# A nanobody against a Halomicrobium DUF2249 protein, change by change

A methionine sits in the middle of the site, offering a flexible, hydrophobic side chain from one of the target's helices. On one side of it lies a strand with backbone groups available for hydrogen bonding, and on the other a surface rich in glutamates. The target is a DUF2249 domain-containing protein from Halomicrobium, and the sequence shown may be a single domain of it.

Target sequence: MAATRLDLRDVPPSERHPMIHTAFETLDSGEALEIVNDHEPRPLFYEFQAEVDAFDAESYVCERREEGKYVATLPKQ

The binder is a nanobody of 120 residues, numbered sequentially along its chain rather than by an antibody scheme.

Starting sequence: QVQLQESGGGLVQAGGSLRLSCAASGSIFNIEIDGWYRQAPGKQRELLASILPSGSTAYADSVKDRFTISRDNAKNTVYLQINSLKPEDTAVYYCNSRLKEGPRKYTTYWGQGTQVTVSS

In silico complex, binder last:
Amino acid sequence: MAATRLDLRDVPPSERHPMIHTAFETLDSGEALEIVNDHEPRPLFYEFQAEVDAFDAESYVCERREEGKYVATLPKQ
Amino acid sequence: QVQLQESGGGLVQAGGSLRLSCAASGSIFNIEIDGWYRQAPGKQRELLASILPSGSTAYADSVKDRFTISRDNAKNTVYLQINSLKPEDTAVYYCNSRLKEGPRKYTTYWGQGTQVTVSS
Repeated sequence: MAATRLDLRDVPPSERHPMIHTAFETLDSGEALEIVNDHEPRPLFYEFQAEVDAFDAESYVCERREEGKYVATLPKQ
Repeated sequence: QVQLQESGGGLVQAGGSLRLSCAASGSIFNIEIDGWYRQAPGKQRELLASILPSGSTAYADSVKDRFTISRDNAKNTVYLQINSLKPEDTAVYYCNSRLKEGPRKYTTYWGQGTQVTVSS
């Protein structure tokens, strides 16, 4: 399963969540969206868990790759 | 109903550039072109760039220094400038749009695609 990795670090913080929702909604079931952020996106995780029925929260992962680079995987079920 | 038409593809030498266009027709006031994707044979569709109604953009990590998405609201057209092309960029390029049809129901519209072929 190939994941698209969308880099959000140049996106204003207030606009990151809408952009992520748009990208996630176009996924097919079984696909995942990867995002690159400048910090761990905990508010995004809780928002998706609460609002997005197709989000597979149990398979969510976030990895710190280096200072200022976090890669989160949002799987769609 | 929504129809999307991609154009601007073609055969280009490695290192070259193309400008792809996506035009939407139908209920234009309600139509937001969301972004650009590509799909090479035997591979999954890959998101390249997104654009919000506000004008904010984001790019796939793999292309962010070479690709630029933009919008011309007067023409209801979204563009993808693709520079420094490599043979690995060879694919059919698609734009997409979403239309909300109900409380939690969206329909995704795709264009027919435009072929980009990069020769070495």

Nothing here is measured: the structures are computed, and every effect on binding is a judgment drawn from a predicted interface.

In the starting complex, the binder's CDR2 residues S50, L52 and A58 surround that methionine, target M19, while binder S54 and S56 hydrogen-bond to target E15. Binder L47, Y59 and D61 form backbone hydrogen bonds with target T4, D7 and R5, respectively. From CDR3, R98 and Y106 meet target E25.

Each candidate is built from, and compared with, the best design so far, called the parent sequence. All changes are in the binder.

## L52->K

With L52->K, predicted affinity falls sharply. The parent's leucine in CDR2 packs against target E15 and M19, whereas the lysine candidate has no reliable modelled pose. A positive charge might seem a natural partner for E15, but this position also covers the methionine. A likely inference is that lysine gives up leucine's close hydrophobic fit and places a charge where it is costly to bury.

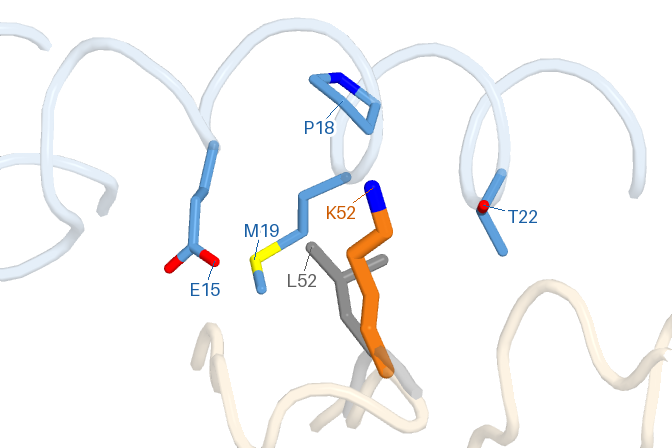
L52->K, laid onto the parent's pose near target E15, P18, M19 and T22, with the old side chain gray, the new one orange and target residues blue. Each close-up shows one of several predicted models, with close polar atoms joined by dashes; the text counts only contacts that most of the models share.

## S50->M, A58->Y, R98->K and R104->Y

This candidate is predicted to bind worse, and its position on the target is uncertain. In the parent, S50 lies against target M19 and A58 against L6 and M19, so larger side chains may crowd that patch. Lysine at 98 keeps the positive charge that pairs with target E25, and R104 has no stable contact to lose. The four effects cannot be separated.

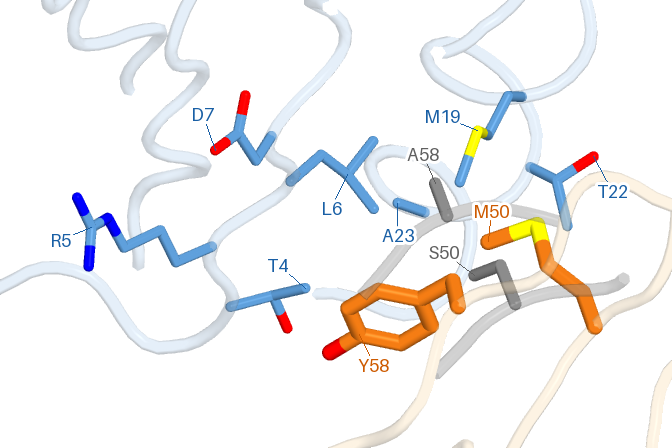
A58->Y and S50->M, with target residues including L6, D7, M19 and T22.

## L52->F, T57->I, R98->Y and R104->N

Predicted affinity decreases greatly, and no dependable pose emerges. Phenylalanine puts a rigid ring where leucine meets target E15 and M19, and tyrosine cannot reproduce R98's salt bridge to E25. T57 only grazes target V11 and M19 in the parent, and R104 is not engaged. Extra bulk at 52 or 98 is a plausible cause, though neither is tested alone.

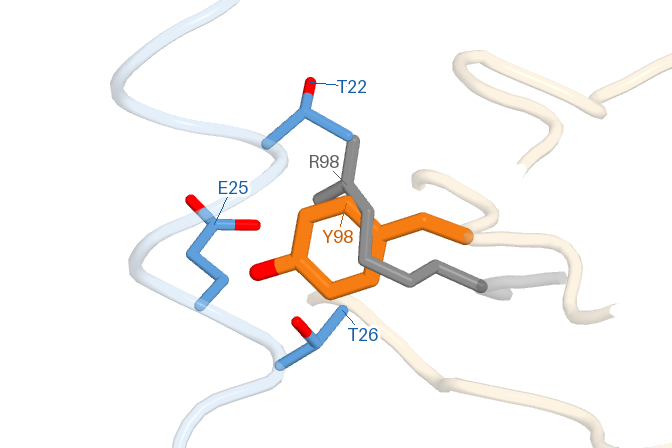
R98->Y, laid onto the parent's pose beside target T22, E25 and T26.

## R98->A

R98->A is expected to enhance affinity greatly. Arginine in this CDR3 position hydrogen-bonds to target T22 and forms a salt bridge with E25, while alanine merely rests against T22. The gains appear elsewhere in the loop: binder R104 now forms a salt bridge with target E47, and binder Y106 packs against T22.

The long arginine probably keeps the rest of CDR3 from settling onto the target. A residue can make attractive contacts and still cost more than it contributes. This candidate becomes the parent sequence.

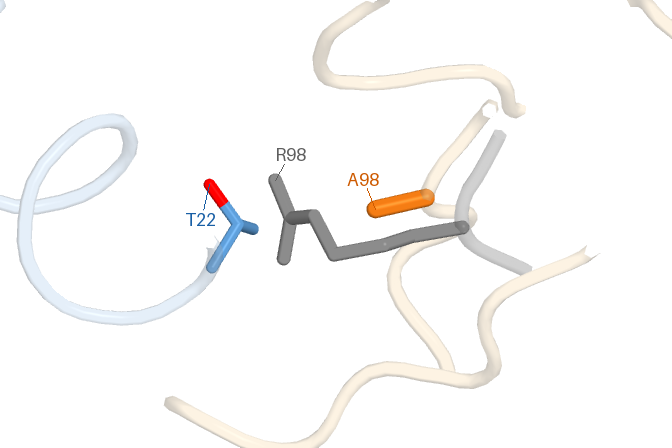
R98->A beside target T22, with the old binder laid onto the new pose.

## Y106->N

Predicted affinity drops steeply with Y106->N. The tyrosine ring lies against target H21 and T22, while the smaller, polar asparagine only brushes T22. Binder A98 also loses its contact with T22, and R104 its salt bridge to target E47. This spread of losses suggests that the ring both covers the helix and steadies the surrounding loop.

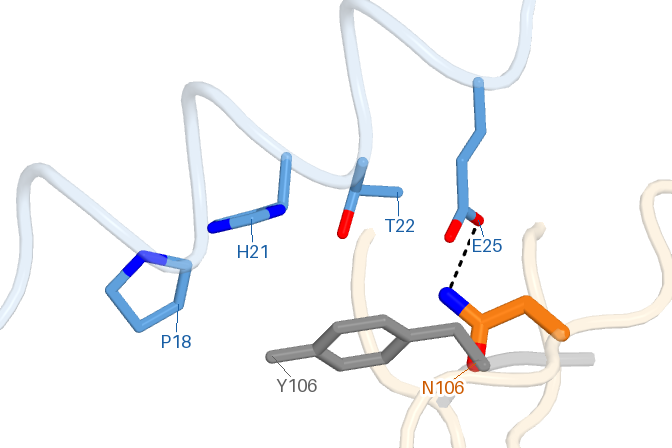
Y106->N among target P18, H21, T22 and E25.

## L52->F, S56->Q, R104->S and Y106->W

Together these changes are predicted to make binding much worse. The pose shifts, with F52 touching target E15 but no longer M19, and Q56 lacking serine's hydrogen bond to E15. S104 hydrogen-bonds to target E51 in place of arginine's salt bridges to E47 and E51. W106 reaches target P18, H21 and E25 but leaves T22, and binder I33 comes away from M19 and T22. The larger side chains may gain peripheral contacts at the expense of central ones.

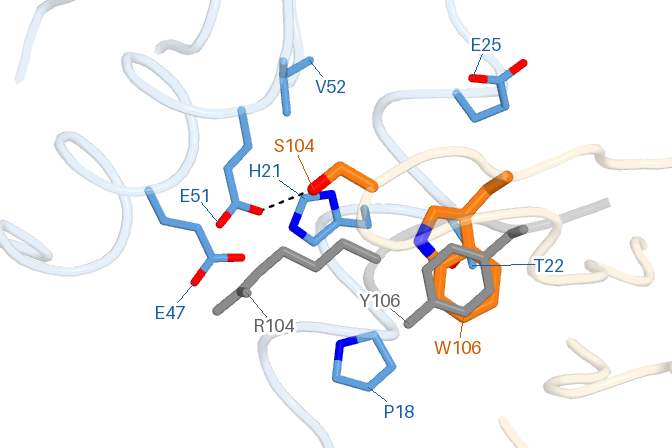
Y106->W and R104->S, with target P18, H21, T22, E25, E47 and E51.

## Y59->S

The Y59->S candidate is predicted to bind worse. This CDR2 position makes a backbone-to-backbone hydrogen bond with target D7, and serine keeps it, so the contacts do not explain the loss. The ring may help support the binder's own structure.

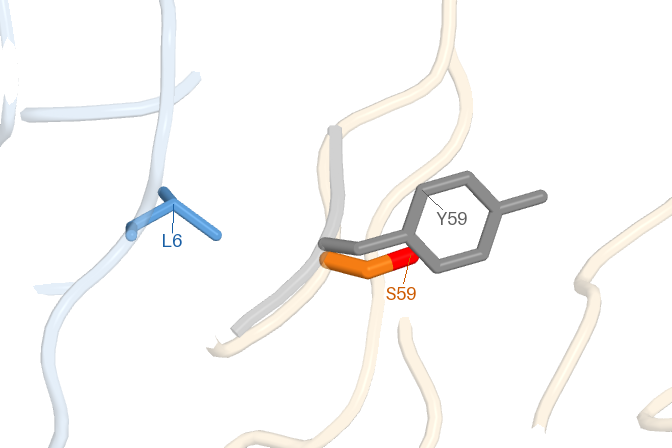
Y59->S near target L6.

## A98->S, E101->V, P103->R and R104->S

Predicted affinity rises with this set of CDR3 changes. R103 forms a salt bridge with target E51, which the proline does not reach. S104 stays against E51 but gives up arginine's contacts with H21 and E47. S98 only skims target T22, and position 101 makes no lasting contact before or after. Meanwhile, binder Y106 adds packing on target P18 and E25, plus a backbone hydrogen bond to E25.

The loop thus keeps an arginine facing the acidic surface, one position earlier. Removing E101's negative charge may also help, but the credit belongs to the group. All four changes enter the parent sequence.

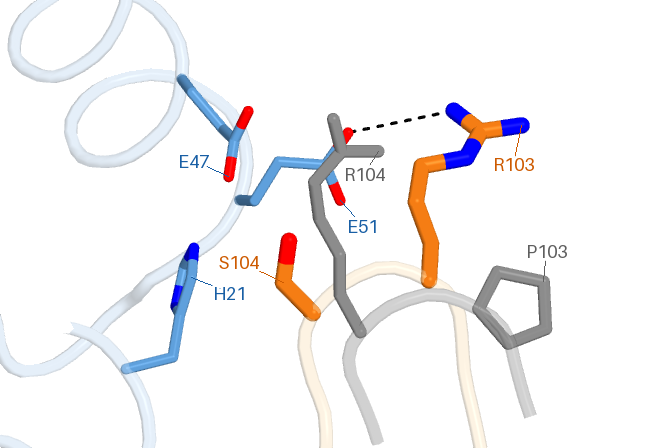
R104->S and P103->R beside target H21, E47 and E51.

## S50->T, A58->D and S104->G

A large decrease in predicted affinity follows, with no convincing pose. Aspartate brings a charge to the spot where A58 packs on target L6 and M19, close to the acidic D7, which makes it a plausible culprit. However, threonine also adds a branch beside M19, and glycine removes the side chain that touches target E51.

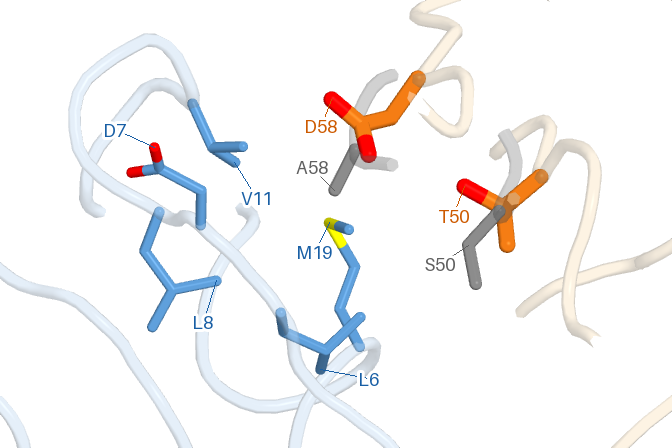
A58->D and S50->T, with target L6, D7, L8, V11 and M19.

## S50->N, T57->P, N96->D and Y106->F

This combination is expected to reduce affinity severely, and the binder cannot be placed with confidence. In the parent, S50 and T57 lightly touch target M19, and N96 lightly touches T26. Proline could distort CDR2, and aspartate adds negative charge near an acidic target. Phenylalanine keeps the ring that covers the helix at 106, so the result says little about tyrosine's hydroxyl.

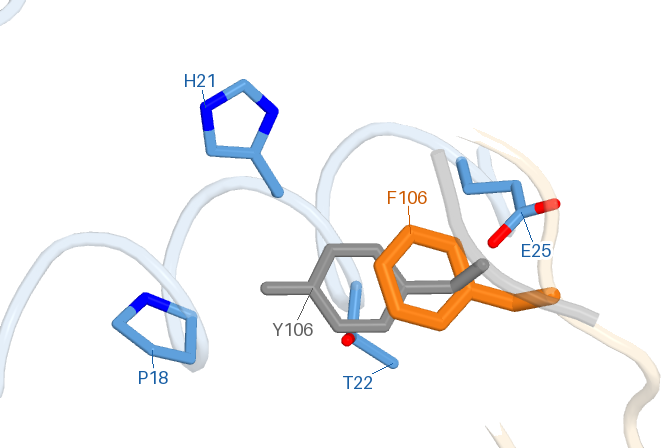
Y106->F against target P18, H21, T22 and E25.

## E32->N, I33->F and L52->R

Here predicted affinity decreases. Locally the contacts look appealing: N32 gains a hydrogen bond to target T22, F33 preserves isoleucine's packing on M19 and T22, and R52 forms a salt bridge with E15. But position 52 no longer covers M19, the pose moves, and framework Y37 loses its hold on target T26. New contacts from binder Q44 and R45 apparently do not make up the difference.

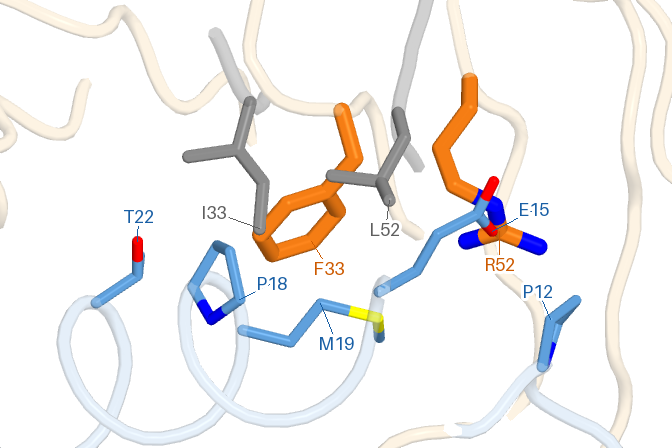
L52->R and I33->F, with target P12, E15, P18, M19 and T22.

## S50->Q, S54->L and T57->S

Predicted affinity is essentially unchanged. Q50 packs on target M19 and hydrogen-bonds to its backbone and to T22, while binder I33 gains contact with P18. L54 loses serine's hydrogen bond to target E15, and position 57 remains marginal. Gains and losses may cancel, and position 50 can evidently accommodate a longer polar side chain in this setting. The parent sequence stays as it is.

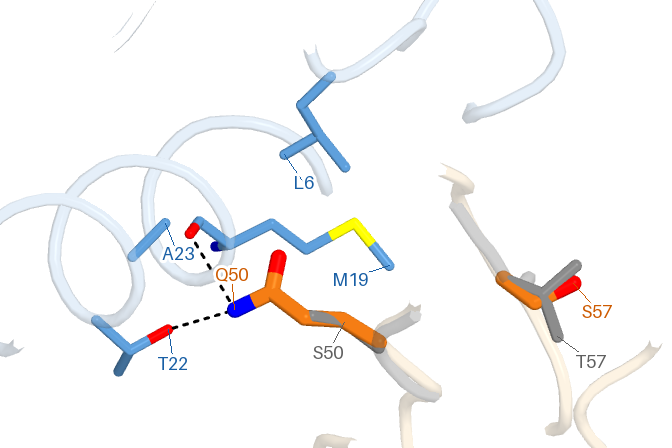
S50->Q and T57->S near target L6, M19, T22 and A23.

## E32->I, S98->G, G102->A and R103->P

The candidate is predicted to bind far worse and has no trustworthy pose. The parent's E32 and S98 make only glancing contact with target P18 and T22, respectively, and G102 makes no consistent contact. Proline at 103 removes the salt bridge to target E51, this time without an arginine at 104 to stand in. That loss may matter, as may the altered flexibility of CDR3.

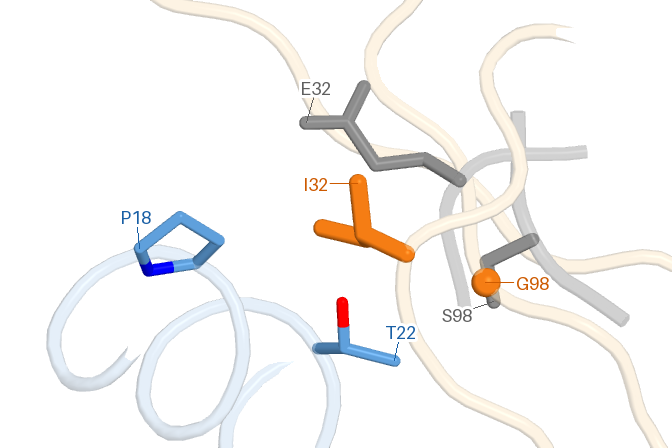
E32->I and S98->G beside target P18 and T22.

## E32->D, L99->I and K100->R

Predicted affinity increases with these conservative changes. Shortening E32 in CDR1 removes a faint contact with target P18, and positions 99 and 100 have no persistent target contact in either form. The contacts therefore offer no explanation, although an effect on loop shape is possible. All three changes are carried into the parent sequence.

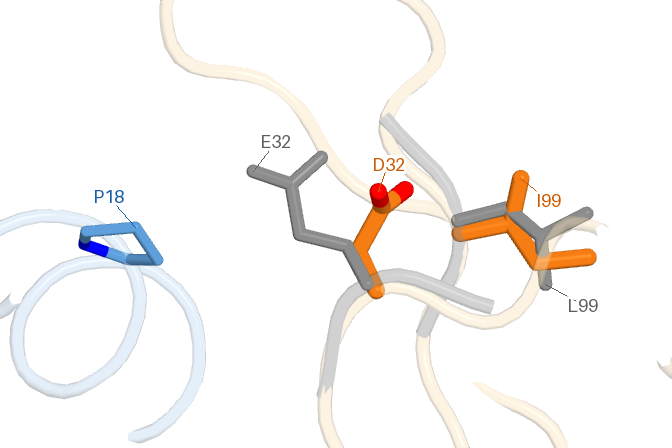
E32->D and L99->I, with target P18.

## I33->W, L52->M and Y106->N

These changes bring a steep fall in predicted affinity and leave the pose unresolved. All three alter residues that lie on the same target helix: I33 on M19 and T22, L52 on E15 and M19, and Y106 on P18, H21, T22 and E25. Y106->N is unfavorable on its own in an earlier parent and may suffice here, so the effects of tryptophan and methionine remain unknown.

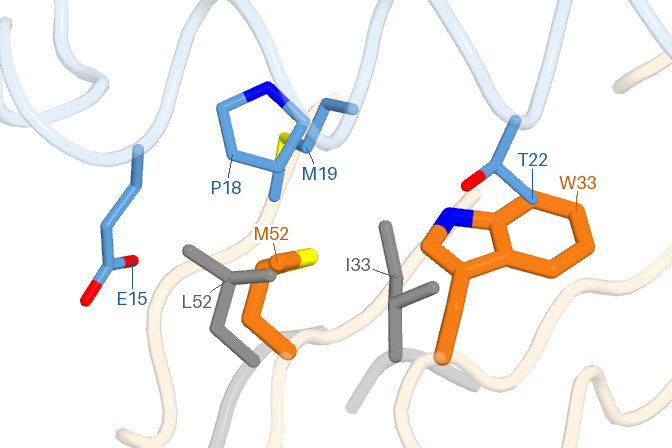
I33->W and L52->M, with target E15, P18, M19 and T22.

## S54->Y, A58->V, Y59->F and S98->A

Much weaker binding is predicted, without a well-defined pose. Tyrosine replaces the small serine that hydrogen-bonds to target E15, and valine adds bulk where A58 meets L6 and M19. Either could disturb CDR2. Phenylalanine can in principle keep position 59's backbone bond to target D7, and alanine at 98, beside T22, is accepted in an earlier parent. These two are less obvious suspects.

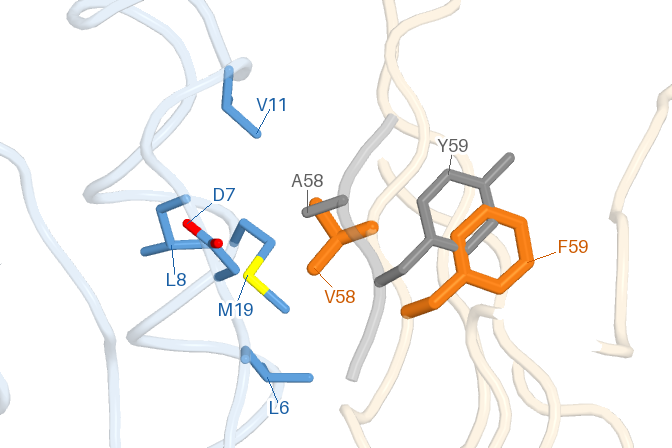
A58->V and Y59->F, with target L6, D7, L8, V11 and M19.

## L52->I, S98->G, S104->Y and Y106->F

This set is expected to reduce affinity. I52 retains the packing on target E15 and M19, and F106 keeps most of tyrosine's contacts, while G98 loses a light touch on T22. Y104 trades serine's hydrogen bond to target E51 for a backbone bond to H21 and broader packing on H21, E47 and E51.

Elsewhere, binder R103 stops packing on E51, and framework Q44 and R45 lose hydrogen bonds to target E31 and T26. These scattered losses may outweigh the added surface.

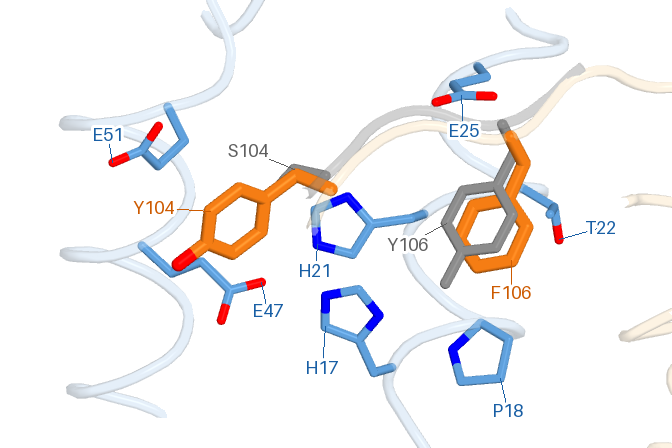
Y106->F and S104->Y, with target residues including P18, H21, T22, E25, E47 and E51.

## S104->T, K105->R and Y106->T

Predicted affinity falls a long way, and no reliable pose is found. Threonine at 104 adds a methyl group where serine bonds to target E51, and arginine keeps the charge of K105, which only grazes E25. The most drastic change removes the ring at 106. As with asparagine, a small side chain probably cannot cover the helix from P18 to E25, though this candidate does not isolate it.

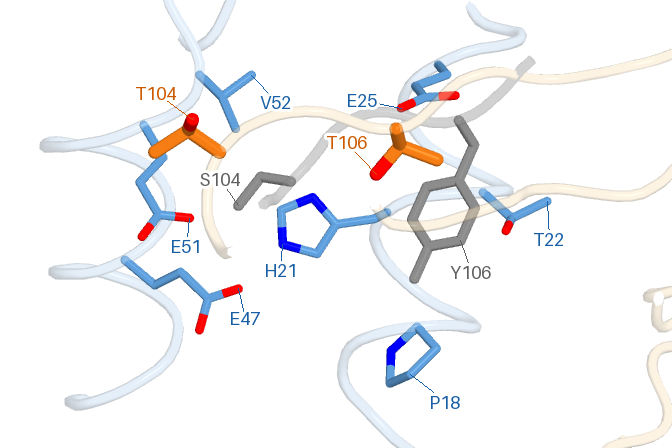
Y106->T and S104->T, with target P18, H21, T22, E25, E47 and E51.

## The resulting design

The best design is the parent sequence established by E32->D, L99->I and K100->R. Relative to the start, it also carries R98->S, E101->V, P103->R and R104->S. It is predicted to bind far better than the starting nanobody, and its interface is modelled with confidence.

Final sequence: QVQLQESGGGLVQAGGSLRLSCAASGSIFNIDIDGWYRQAPGKQRELLASILPSGSTAYADSVKDRFTISRDNAKNTVYLQINSLKPEDTAVYYCNSSIRVGRSKYTTYWGQGTQVTVSS

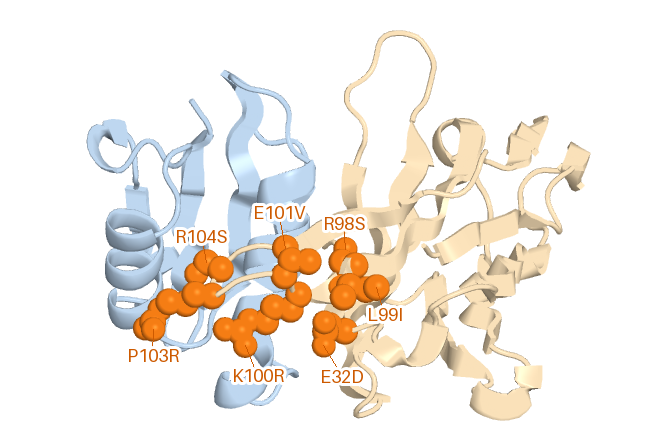
The whole final complex, with the target pale blue, the binder pale orange and the side chains that differ from the start as orange spheres.

## What this target wants from a binder

Around target M19, the predictions favor compact hydrophobic side chains: binder I33, L52 and A58. Binder S54 and S56 supply small hydrogen-bond donors for target E15. Lysine at 52 is strongly disfavored, and bulk or charge at 58 looks risky, though it is tested only alongside other changes.

Along the target's T4 to D7 strand, the modelled interface rests on backbone hydrogen bonds from binder L47, Y59 and D61, with a salt bridge from K64 to D7. Tyrosine is preferred to serine at 59 even though its bond comes from the backbone. Framework Y37, Q44, R45 and W110 extend the interface over target T26 and E31.

In CDR3, the predictions favor a small residue at 98, alanine or serine, and tyrosine at 106 to cover target P18, H21, T22 and E25. An arginine near the loop's tip suits the acidic E47 and E51 surface, with R103 and S104 meeting E51 in the best design. They argue against the long arginine at 98, against losing the ring at 106, and against adding polar contacts at the cost of packing on M19 and T22.